# Mutating an antibody Fv against a bacterial Ig-like domain protein

The target, a bacterial Ig-like domain-containing protein from a Gemmatimonadota bacterium: MIRRIFPIILLAACAASGESDLDPGLSLTTEPAVAAAGQSVTLSLNNQTAWPVGYNLCTSLLERESGGNWEPVREDRICTMELRMLAPEADTQEQLELPTTLEPGTYRFSANVEDRGSIEQISSEPFEVR

The starting Fv: VH: EVQLQESGPSLVKPSQTLSLTCSVTGDSITFDFLSWIRKFPGNKLEYMGYILSDGSTFYHPSLKSRISITRDTSKNQYYLQLNSVTTEDTATYYCASGFLKVWGAGTTVTVSS VL: DIVLTQSPATLSVTPGDSVSLSCRASQSIDKNLHWYQQKSHESPRLLIKYASILESGIPSRFSGSGSGTDFTLSINSVETEDFGMYFCQQSYGQLITFGGGTKLEIK

Predicted complex (target, then binder):
């Protein structure tokens, strides 16, 4: 798995698109774009590649933007280690509840996907918590 | 490419605490799960538990009272602690990640007087 | 706990034979069944994920099938490097469990 390592001098806050080192046919999105603490959000994975990908959206990492960095948020979600496979040209979604203690700010989800033997990280576009 | 390597004592006395380290090297990683698994004599595999990127943990119910999985992200290291061991804890211990695709080489621990 | 029962415990074959290994789950696990090979002094090696998807780099003589409770790993024309232990593993339940293993050995 190749992870992006950000230097101390950070990229602009808008750098968190679904475009990654993965094939451009994988995308991770969230709805709604503006949410409240404790609200459920829908996390969607879309696979427009030619290959099945492995995933588990429950284990996706919620991150908060701070000073141009993305910092993990402790969520205490209970997940199985279920490996699910997403066929080519398919999508899947999961409702994830945001922590009730979540501070206002800019957030994203990052998920690990297994693509043709490699584990790749994909991030959603940012969303706001108010 | 991610590589995992377990380290720790090969011999531990009954009633003591077994402490193991999983060191992560290679490509930069963030896995949803870092898991500990052990293989007993006789080729029985047991999933012990995991730690997630946010620090939350899950443990095998039979181990829950005596197991701890922790991490130090600044060192890229993950730790297994198993208290009050008995000879039944003799096993080869593995760390694994990536939906149990990437495994360490394993470290054999004997619990004996 | 979800119990995985593998059979046979030992399978003795000559290179070139085709074989099938069985894994049966104590409850439906959909397709959340994965197959591993483990040779002496090595870590487990993932062969088949999600019942039937061949892991990258694994020879095409390996295949998997099944859904629900009954799963099969097939090896078409066994080669000498295929001898060793084979484990099934489920990730459907909150607790991951493994089967007891099938030893594939030379006749």
């Amino acid at each position: 798995m190749i992870r992006r390592i950000f230097p101390i001098i950070l990229l602009a806050a808008c750098a968190a698109s679904g475009e990654s080192d993965l094939d451009p046919g994988l995308s991770l999105t969230t709805e709604p774009a503006v949410a409240a603490a404790g609200q459920s959000v829908t996390l969607s994975l879309n696979n427009q590649t030619a290959w099945p990908v492995g995933y588990n959206l429950c284990t996706s990492l919620l991150e908060r933007e701070s000073g141009g960095n993305w910092e993990p948020v402790r969520e205490d979600r209970i997940c199985t280690m279920e490996l699910r496979m997403l066929a080519p040209e398919a999508d899947t979604q999961e409702q994830l509840e945001l922590p009730t203690t979540l501070e206002p700010g800019t957030y994203r989800f990052s998920a690990n996907v297994e693509d043709r033997g490699s584990i790749e990280q994909i991030s959603s576009e940012p969303f706001e918590v108010r | 490419e991610v590589q995992l390597q377990e380290s720790g004592p090969s011999l531990v006395k009954p009633s003591q605490t077994l402490s193991l380290t999983c060191s992560v090297t290679g490509d930069s990683i963030t896995f949803d799960f870092l898991s500990w698994i052990r293989k007993f004599p006789g080729n029985k595999l047991e999933y012990m538990g995991y730690i997630l990127s946010d620090g939350s943990t899950f443990y095998h119910p039979s181990l829950k009272s005596r197991i701890s999985i922790t991490r130090d992200t600044s060192k890229n290291q993950y730790y297994l602690q198993l208290n009050s061991v008995t000879t039944e804890d003799t096993a080869t211990y593995y760390c694994a990640s990536g939906f149990l695709k990437v495994w360490g080489a394993g470290t054999t621990v004997t619990v004996s007087s | 706990d979800i119990v995985l029962t593998q059979s046979p415990a030992t399978l003795s074959v000559t290179p070139g034979d085709s074989v099938s290994l069985s894994c049966r789950a104590s409850q439906s696990i959909d397709k959340n069944l994965h197959w591993y090979q483990q040779k002496s002094h090595e870590s487990p090696r993932l062969l088949i994920k999600y019942a039937s998807i061949l892991e990258s780099g694994i020879p095409s003589r390996f295949s998997g099938s099944g859904s629900g409770t009954d799963f099969t790993l097939s090896i078409n024309s066994v080669e000498t490097e295929d001898f060793g232990m084979y484990f099934c593993q489920q990730s459907y339940g909150q607790l991951i469990t493994f089967g007891g293993g099938t030893k594939l050995e030379i006749k």

Binder residues carry H: (heavy chain) or L: (light chain), while target residues have no prefix. Numbering is sequential along each chain.

The site centers on a mostly loop stretch from Arg74 to Met85, where charged residues mingle with hydrophobic Ile78, Met81 and Leu83. Thr59, Asn112 and Glu114 also take part. Structures and effects on binding are all computed, not measured. Each trial mutates the baseline, the best design so far.

## 1. L:Q94R

L:Gln94 in CDR-L3 grazes Ile78 and Thr80. Arginine is predicted to be neutral. It only brushes Ile78, and its charge apparently finds no partner.

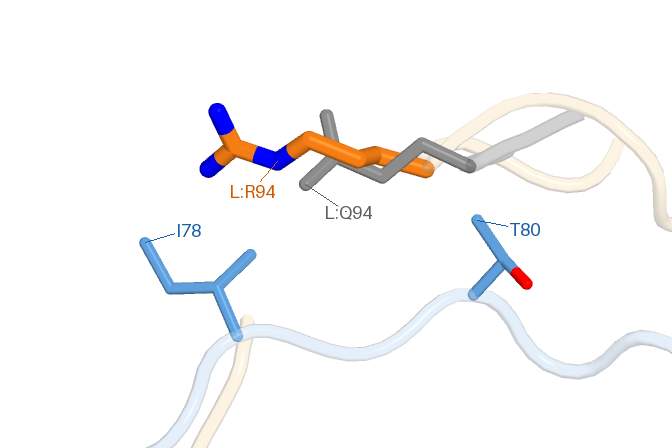
L:Q94R, with the old side chain gray, the new one orange, and target Ile78 and Thr80 blue. Dashes in these pictures mark polar contacts in a single prediction; the description keeps to bonds found in a majority of the models.

## 2. L:G93D

Neighboring L:Gly93 lies at the edge of contact with Thr80. With aspartate, predicted affinity is essentially unchanged. The new residue just reaches Met81, suggesting a peripheral position.

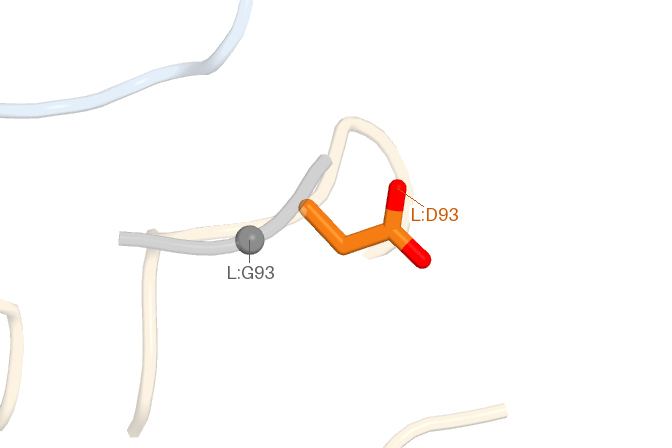
L:G93D, with no target residue near enough to draw.

## 3. H:D32F

H:Asp32 in CDR-H1 hydrogen-bonds to Thr59 and rests against it and Asn112. Phenylalanine is disfavored by the calculation. No reliable pose emerges, but a bulky ring unable to keep that bond plausibly suits these polar neighbors poorly.

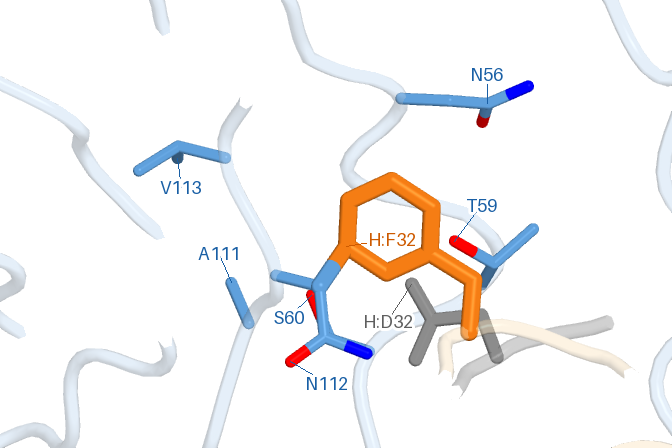
H:D32F among target residues including Thr59 and Asn112.

## 4. H:D32N

The same aspartate, beside Thr59 and Asn112, now becomes its amide counterpart. The variant comes out level in the prediction. Asparagine preserves these contacts, so size and hydrogen bonding seem to matter more here than charge.

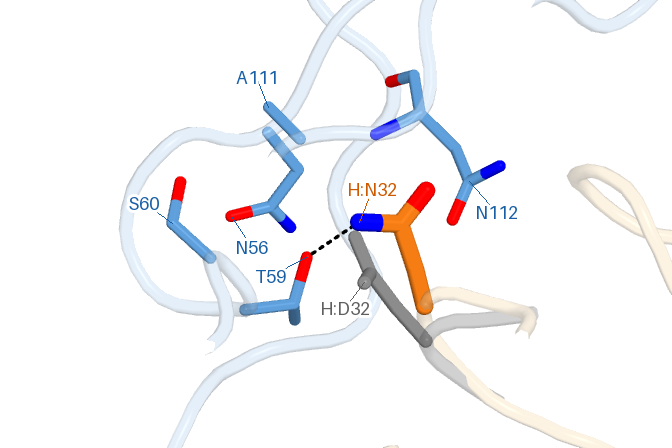
H:D32N with target Thr59, Ser60 and Asn112.

## 5. H:S56G

H:Ser56 in CDR-H2 sits against Asp76. Removing its side chain is predicted to be neutral. Glycine makes no consistent contact, which suggests that the serine's packing contributes little.

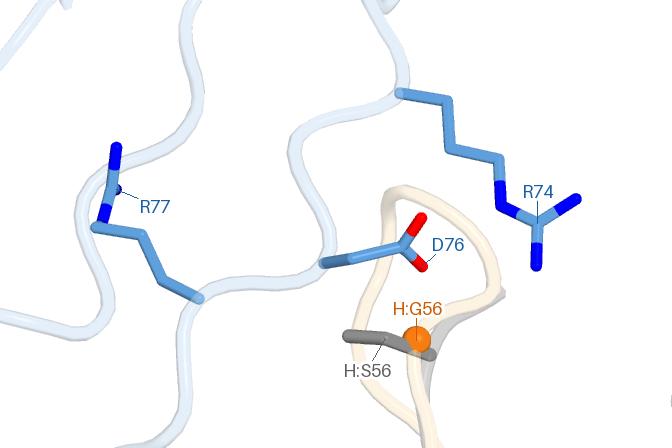
H:S56G near target Arg74, Asp76 and Arg77.

## 6. L:Y92K

L:Tyr92 in CDR-L3 makes only glancing contact with Thr80. Lysine is predicted to be beneficial, and the mutation joins the baseline. It forms a salt bridge with Glu82, the likely source of the gain. Elsewhere, H:Ile29 now meets Ile119, and L:Gln94 settles against Ile78.

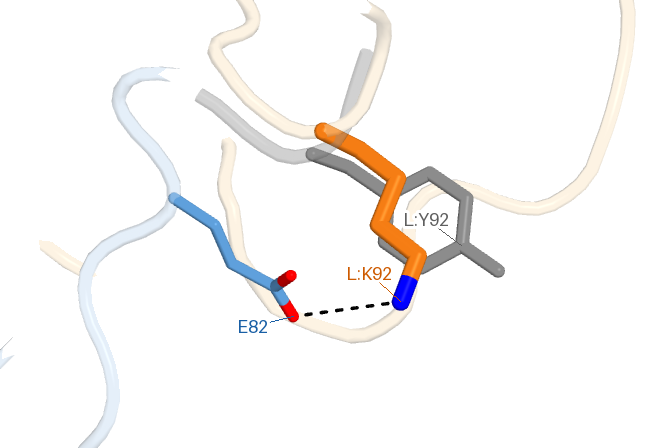
L:Y92K beside target Glu82.

## 7. H:I29T

H:Ile29 in CDR-H1 leans on Ile119 in the new baseline. With the smaller, more polar threonine, predicted affinity is much lower. The binder cannot be placed with confidence, so contacts offer no explanation. Isoleucine may help support the loop's shape.

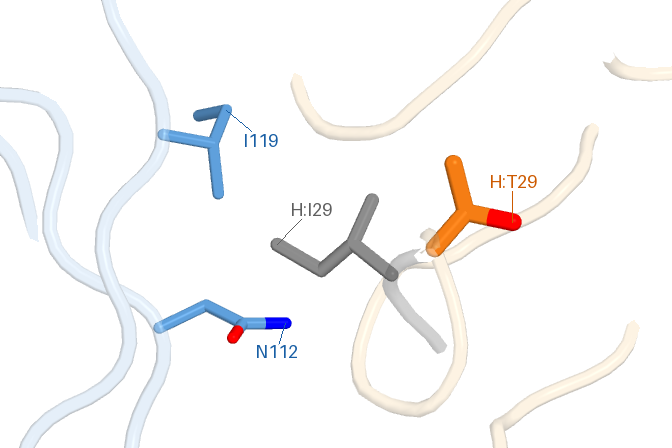
H:I29T with target Asn112 and Ile119.

## 8. L:N32T

L:Asn32 in CDR-L1 contacts Glu82 and hydrogen-bonds to the Leu83 backbone. Threonine comes out behind in the prediction. It still touches Glu82 but loses the bond, probably because its hydroxyl cannot reach as far as the amide. Some CDR-H1 contacts also disappear.

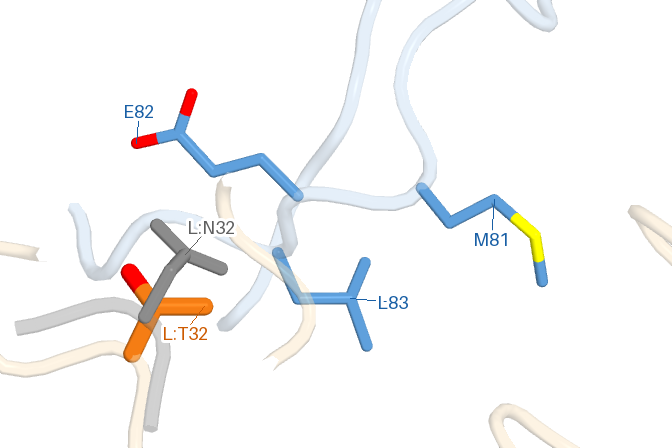
L:N32T beside target Met81, Glu82 and Leu83.

## 9. L:none, H:I29H

Histidine replaces H:Ile29, the partner of Ile119. The calculation strongly disfavors it. The ring merely skims Ile119 and Gln121, and H:Tyr47 loses contact with Met81. Together with threonine, this suggests a need for an aliphatic side chain.

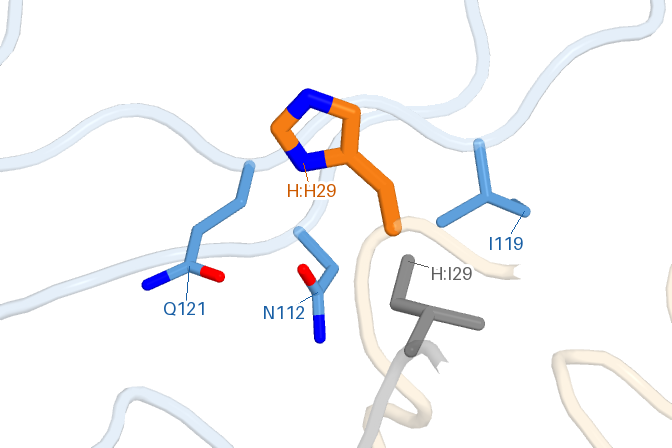
H:I29H near target Asn112, Ile119 and Gln121.

## 10. L:S91F

L:Ser91 in CDR-L3 nestles against Met81 and hydrogen-bonds to the backbones of Met81 and Glu82. Phenylalanine is predicted to be deleterious. It lies across Met81, Glu82 and Leu83, but the hydrogen bonds vanish. Its bulk probably prevents the backbones from pairing closely.

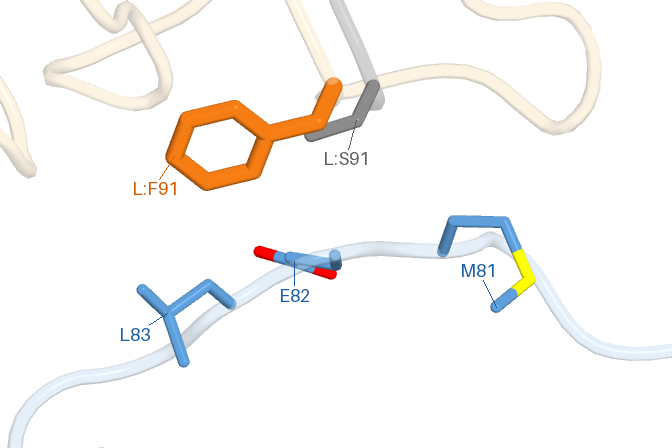
L:S91F with target Met81, Glu82 and Leu83.

## 11. H:S56E

In this baseline, H:Ser56 touches Asp76 and hydrogen-bonds to its backbone. Glutamate falls far behind in the prediction. There is no dependable pose, though a longer, acidic side chain could crowd the loop and repel Glu75 and Asp76.

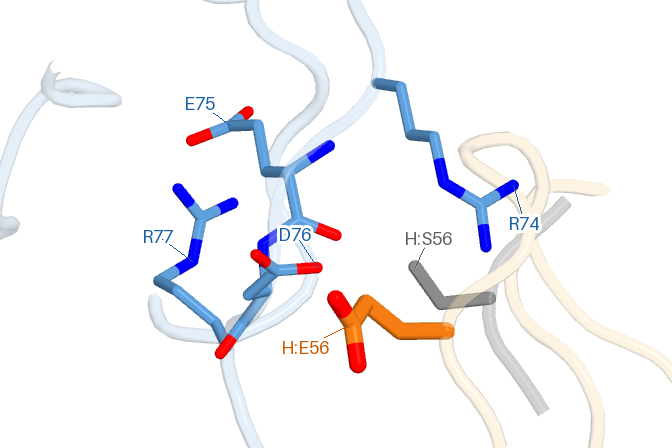
H:S56E alongside target Arg74 through Arg77.

## 12. H:S56Y

Tyrosine now replaces the same serine at Asp76. It is predicted to be strongly deleterious, and the pose is again uncertain. Since tyrosine is uncharged and glycine is tolerated in trial 5, limited room is the simplest shared explanation.

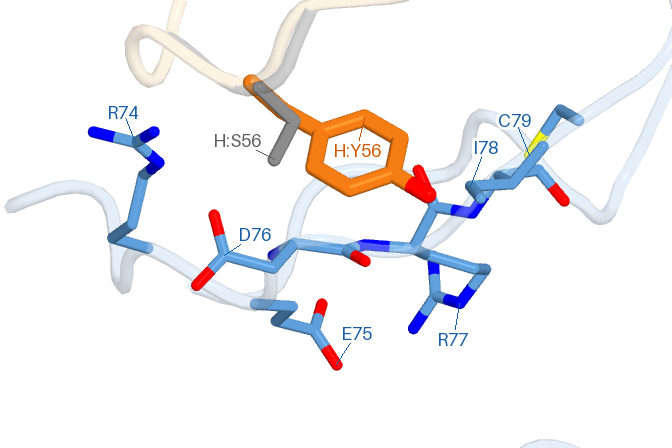
H:S56Y laid onto the earlier design's pose, with target Arg74 through Cys79.

## 13. L:H34Q

L:His34 in CDR-L1 rests on Leu83. The calculation shows no clear preference between it and glutamine, so histidine stays. Glutamine has no lasting target contact, implying that this one is dispensable.

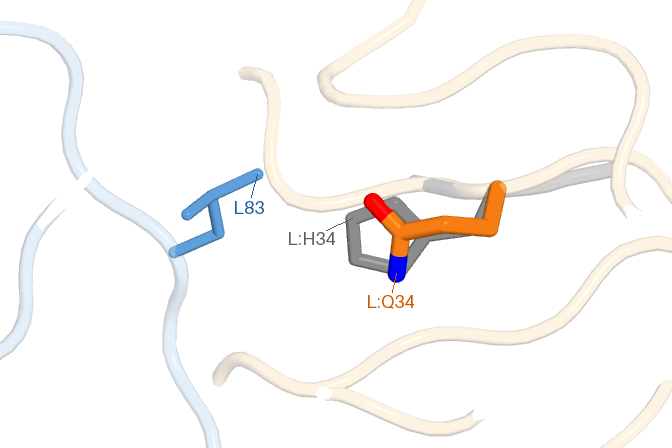
L:H34Q near target Leu83.

## 14. L:S91Y

L:Ser91, bonded to the Met81 and Glu82 backbones, becomes tyrosine. Predicted affinity is far lower. Tyrosine contacts Glu82 and Leu83 and bonds to the Leu83 backbone, but the serine's bonds are lost, as are some H:Asp32 contacts. As with phenylalanine, a large ring appears to disrupt the close fit.

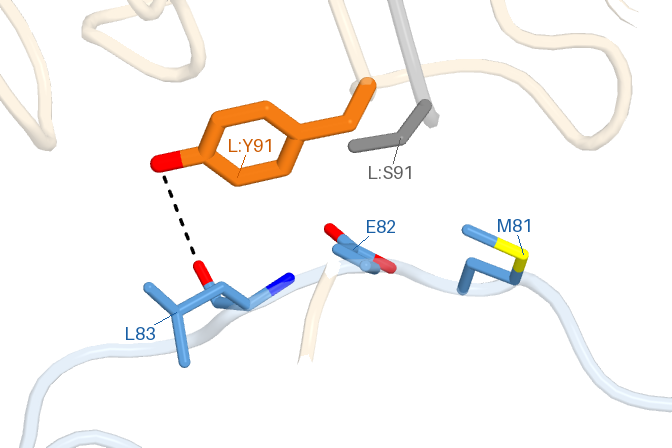
L:S91Y beside target Met81, Glu82 and Leu83.

## 15. H:G55Q

H:Gly55 in CDR-H2 scarcely reaches Arg74. Glutamine is predicted to be neutral. It makes fuller contact with Arg74, perhaps offset by the cost of ordering flexible side chains.

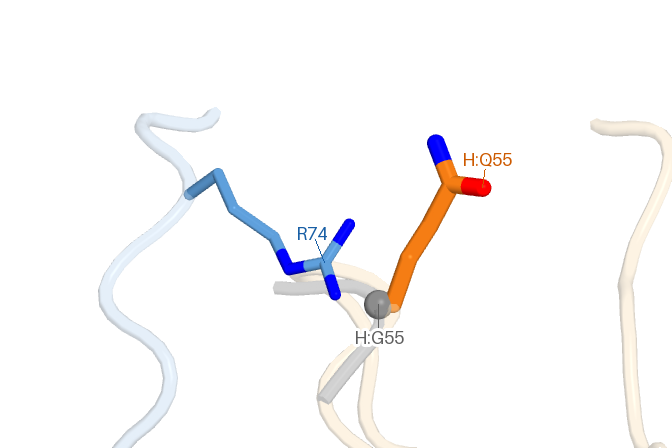
H:G55Q near target Arg74, with the old binder laid onto the new pose.

## 16. L:Q94L

L:Gln94 lies against Ile78. Leucine is strongly favored by the calculation and enters the baseline. It contacts Ile78 and Thr80, and probably covers their nonpolar surfaces better than glutamine or arginine can.

The contact between H:Ile29 and Ile119 disappears, along with the backbone bond from H:Thr30 to Asn112. The sensitivity of H:Ile29 may therefore reflect loop structure more than direct contact.

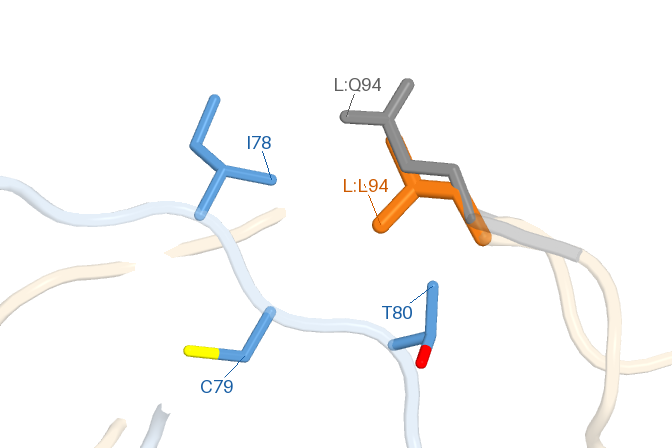
L:Q94L with target Ile78, Cys79 and Thr80.

## 17. H:D54S

H:Asp54 in CDR-H2 touches Arg74 and hydrogen-bonds to the Glu75 backbone. Serine comes out ahead in the prediction and is kept. Its backbone pairs with that of Glu75, while H:Leu52 gains contact with Cys79 and H:Ser56 bonds to the Arg77 backbone. H:Lys101 loses its bond to Gly117. A smaller, uncharged residue likely lets CDR-H2 settle closer to acidic Glu75 and Asp76.

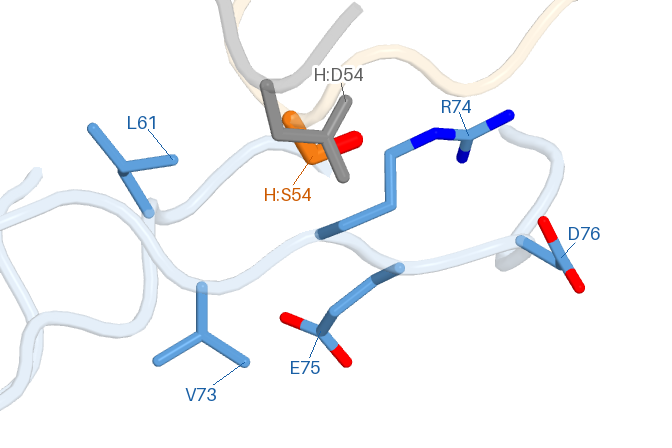
H:D54S among target residues including Arg74, Glu75 and Asp76.

## The resulting design

The best design carries L:Y92K/L:Q94L/H:D54S, and its predicted affinity is much higher than that of the starting Fv.

Its sequence: VH: EVQLQESGPSLVKPSQTLSLTCSVTGDSITFDFLSWIRKFPGNKLEYMGYILSSGSTFYHPSLKSRISITRDTSKNQYYLQLNSVTTEDTATYYCASGFLKVWGAGTTVTVSS VL: DIVLTQSPATLSVTPGDSVSLSCRASQSIDKNLHWYQQKSHESPRLLIKYASILESGIPSRFSGSGSGTDFTLSINSVETEDFGMYFCQQSKGLLITFGGGTKLEIK

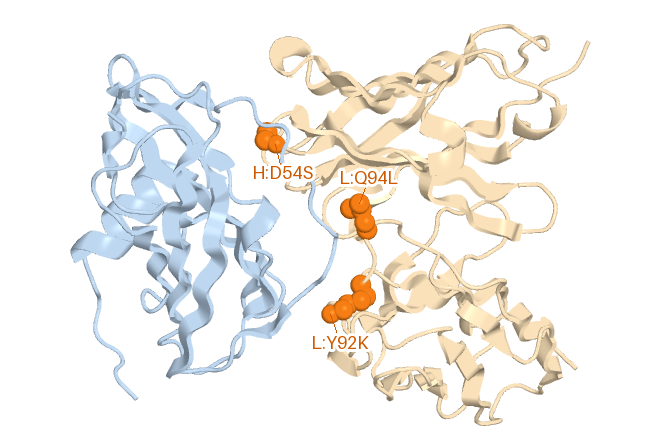
The final complex, with the target pale blue, the binder pale orange and the mutated side chains as orange spheres.

## What this target wants

The confidently modelled interface centers on hydrophobic cover. H:Phe33, H:Tyr47, H:Phe99, H:Leu100 and L:Ile96 surround Met81, while L:Tyr50 covers Leu83 and Met85. These positions are untested, so their importance is inferred from contacts alone.

Around that center, the predictions favor a hydrophobic side chain at L:94 for Ile78 and Thr80, a positive one at L:92 for Glu82, and small, uncharged residues at H:54 and H:56 beside the acidic loop. They also favor keeping isoleucine at H:29 and compact hydrogen-bonding partners elsewhere: serine at L:91, asparagine at L:32, and aspartate or asparagine at H:32.

They disfavor aromatic rings at L:91, H:32 and H:56, glutamate at H:56, threonine at L:32, and polar replacements at H:29. Where a small residue already bonds to the target's backbone, the predictions favor preserving that fit over adding bulk.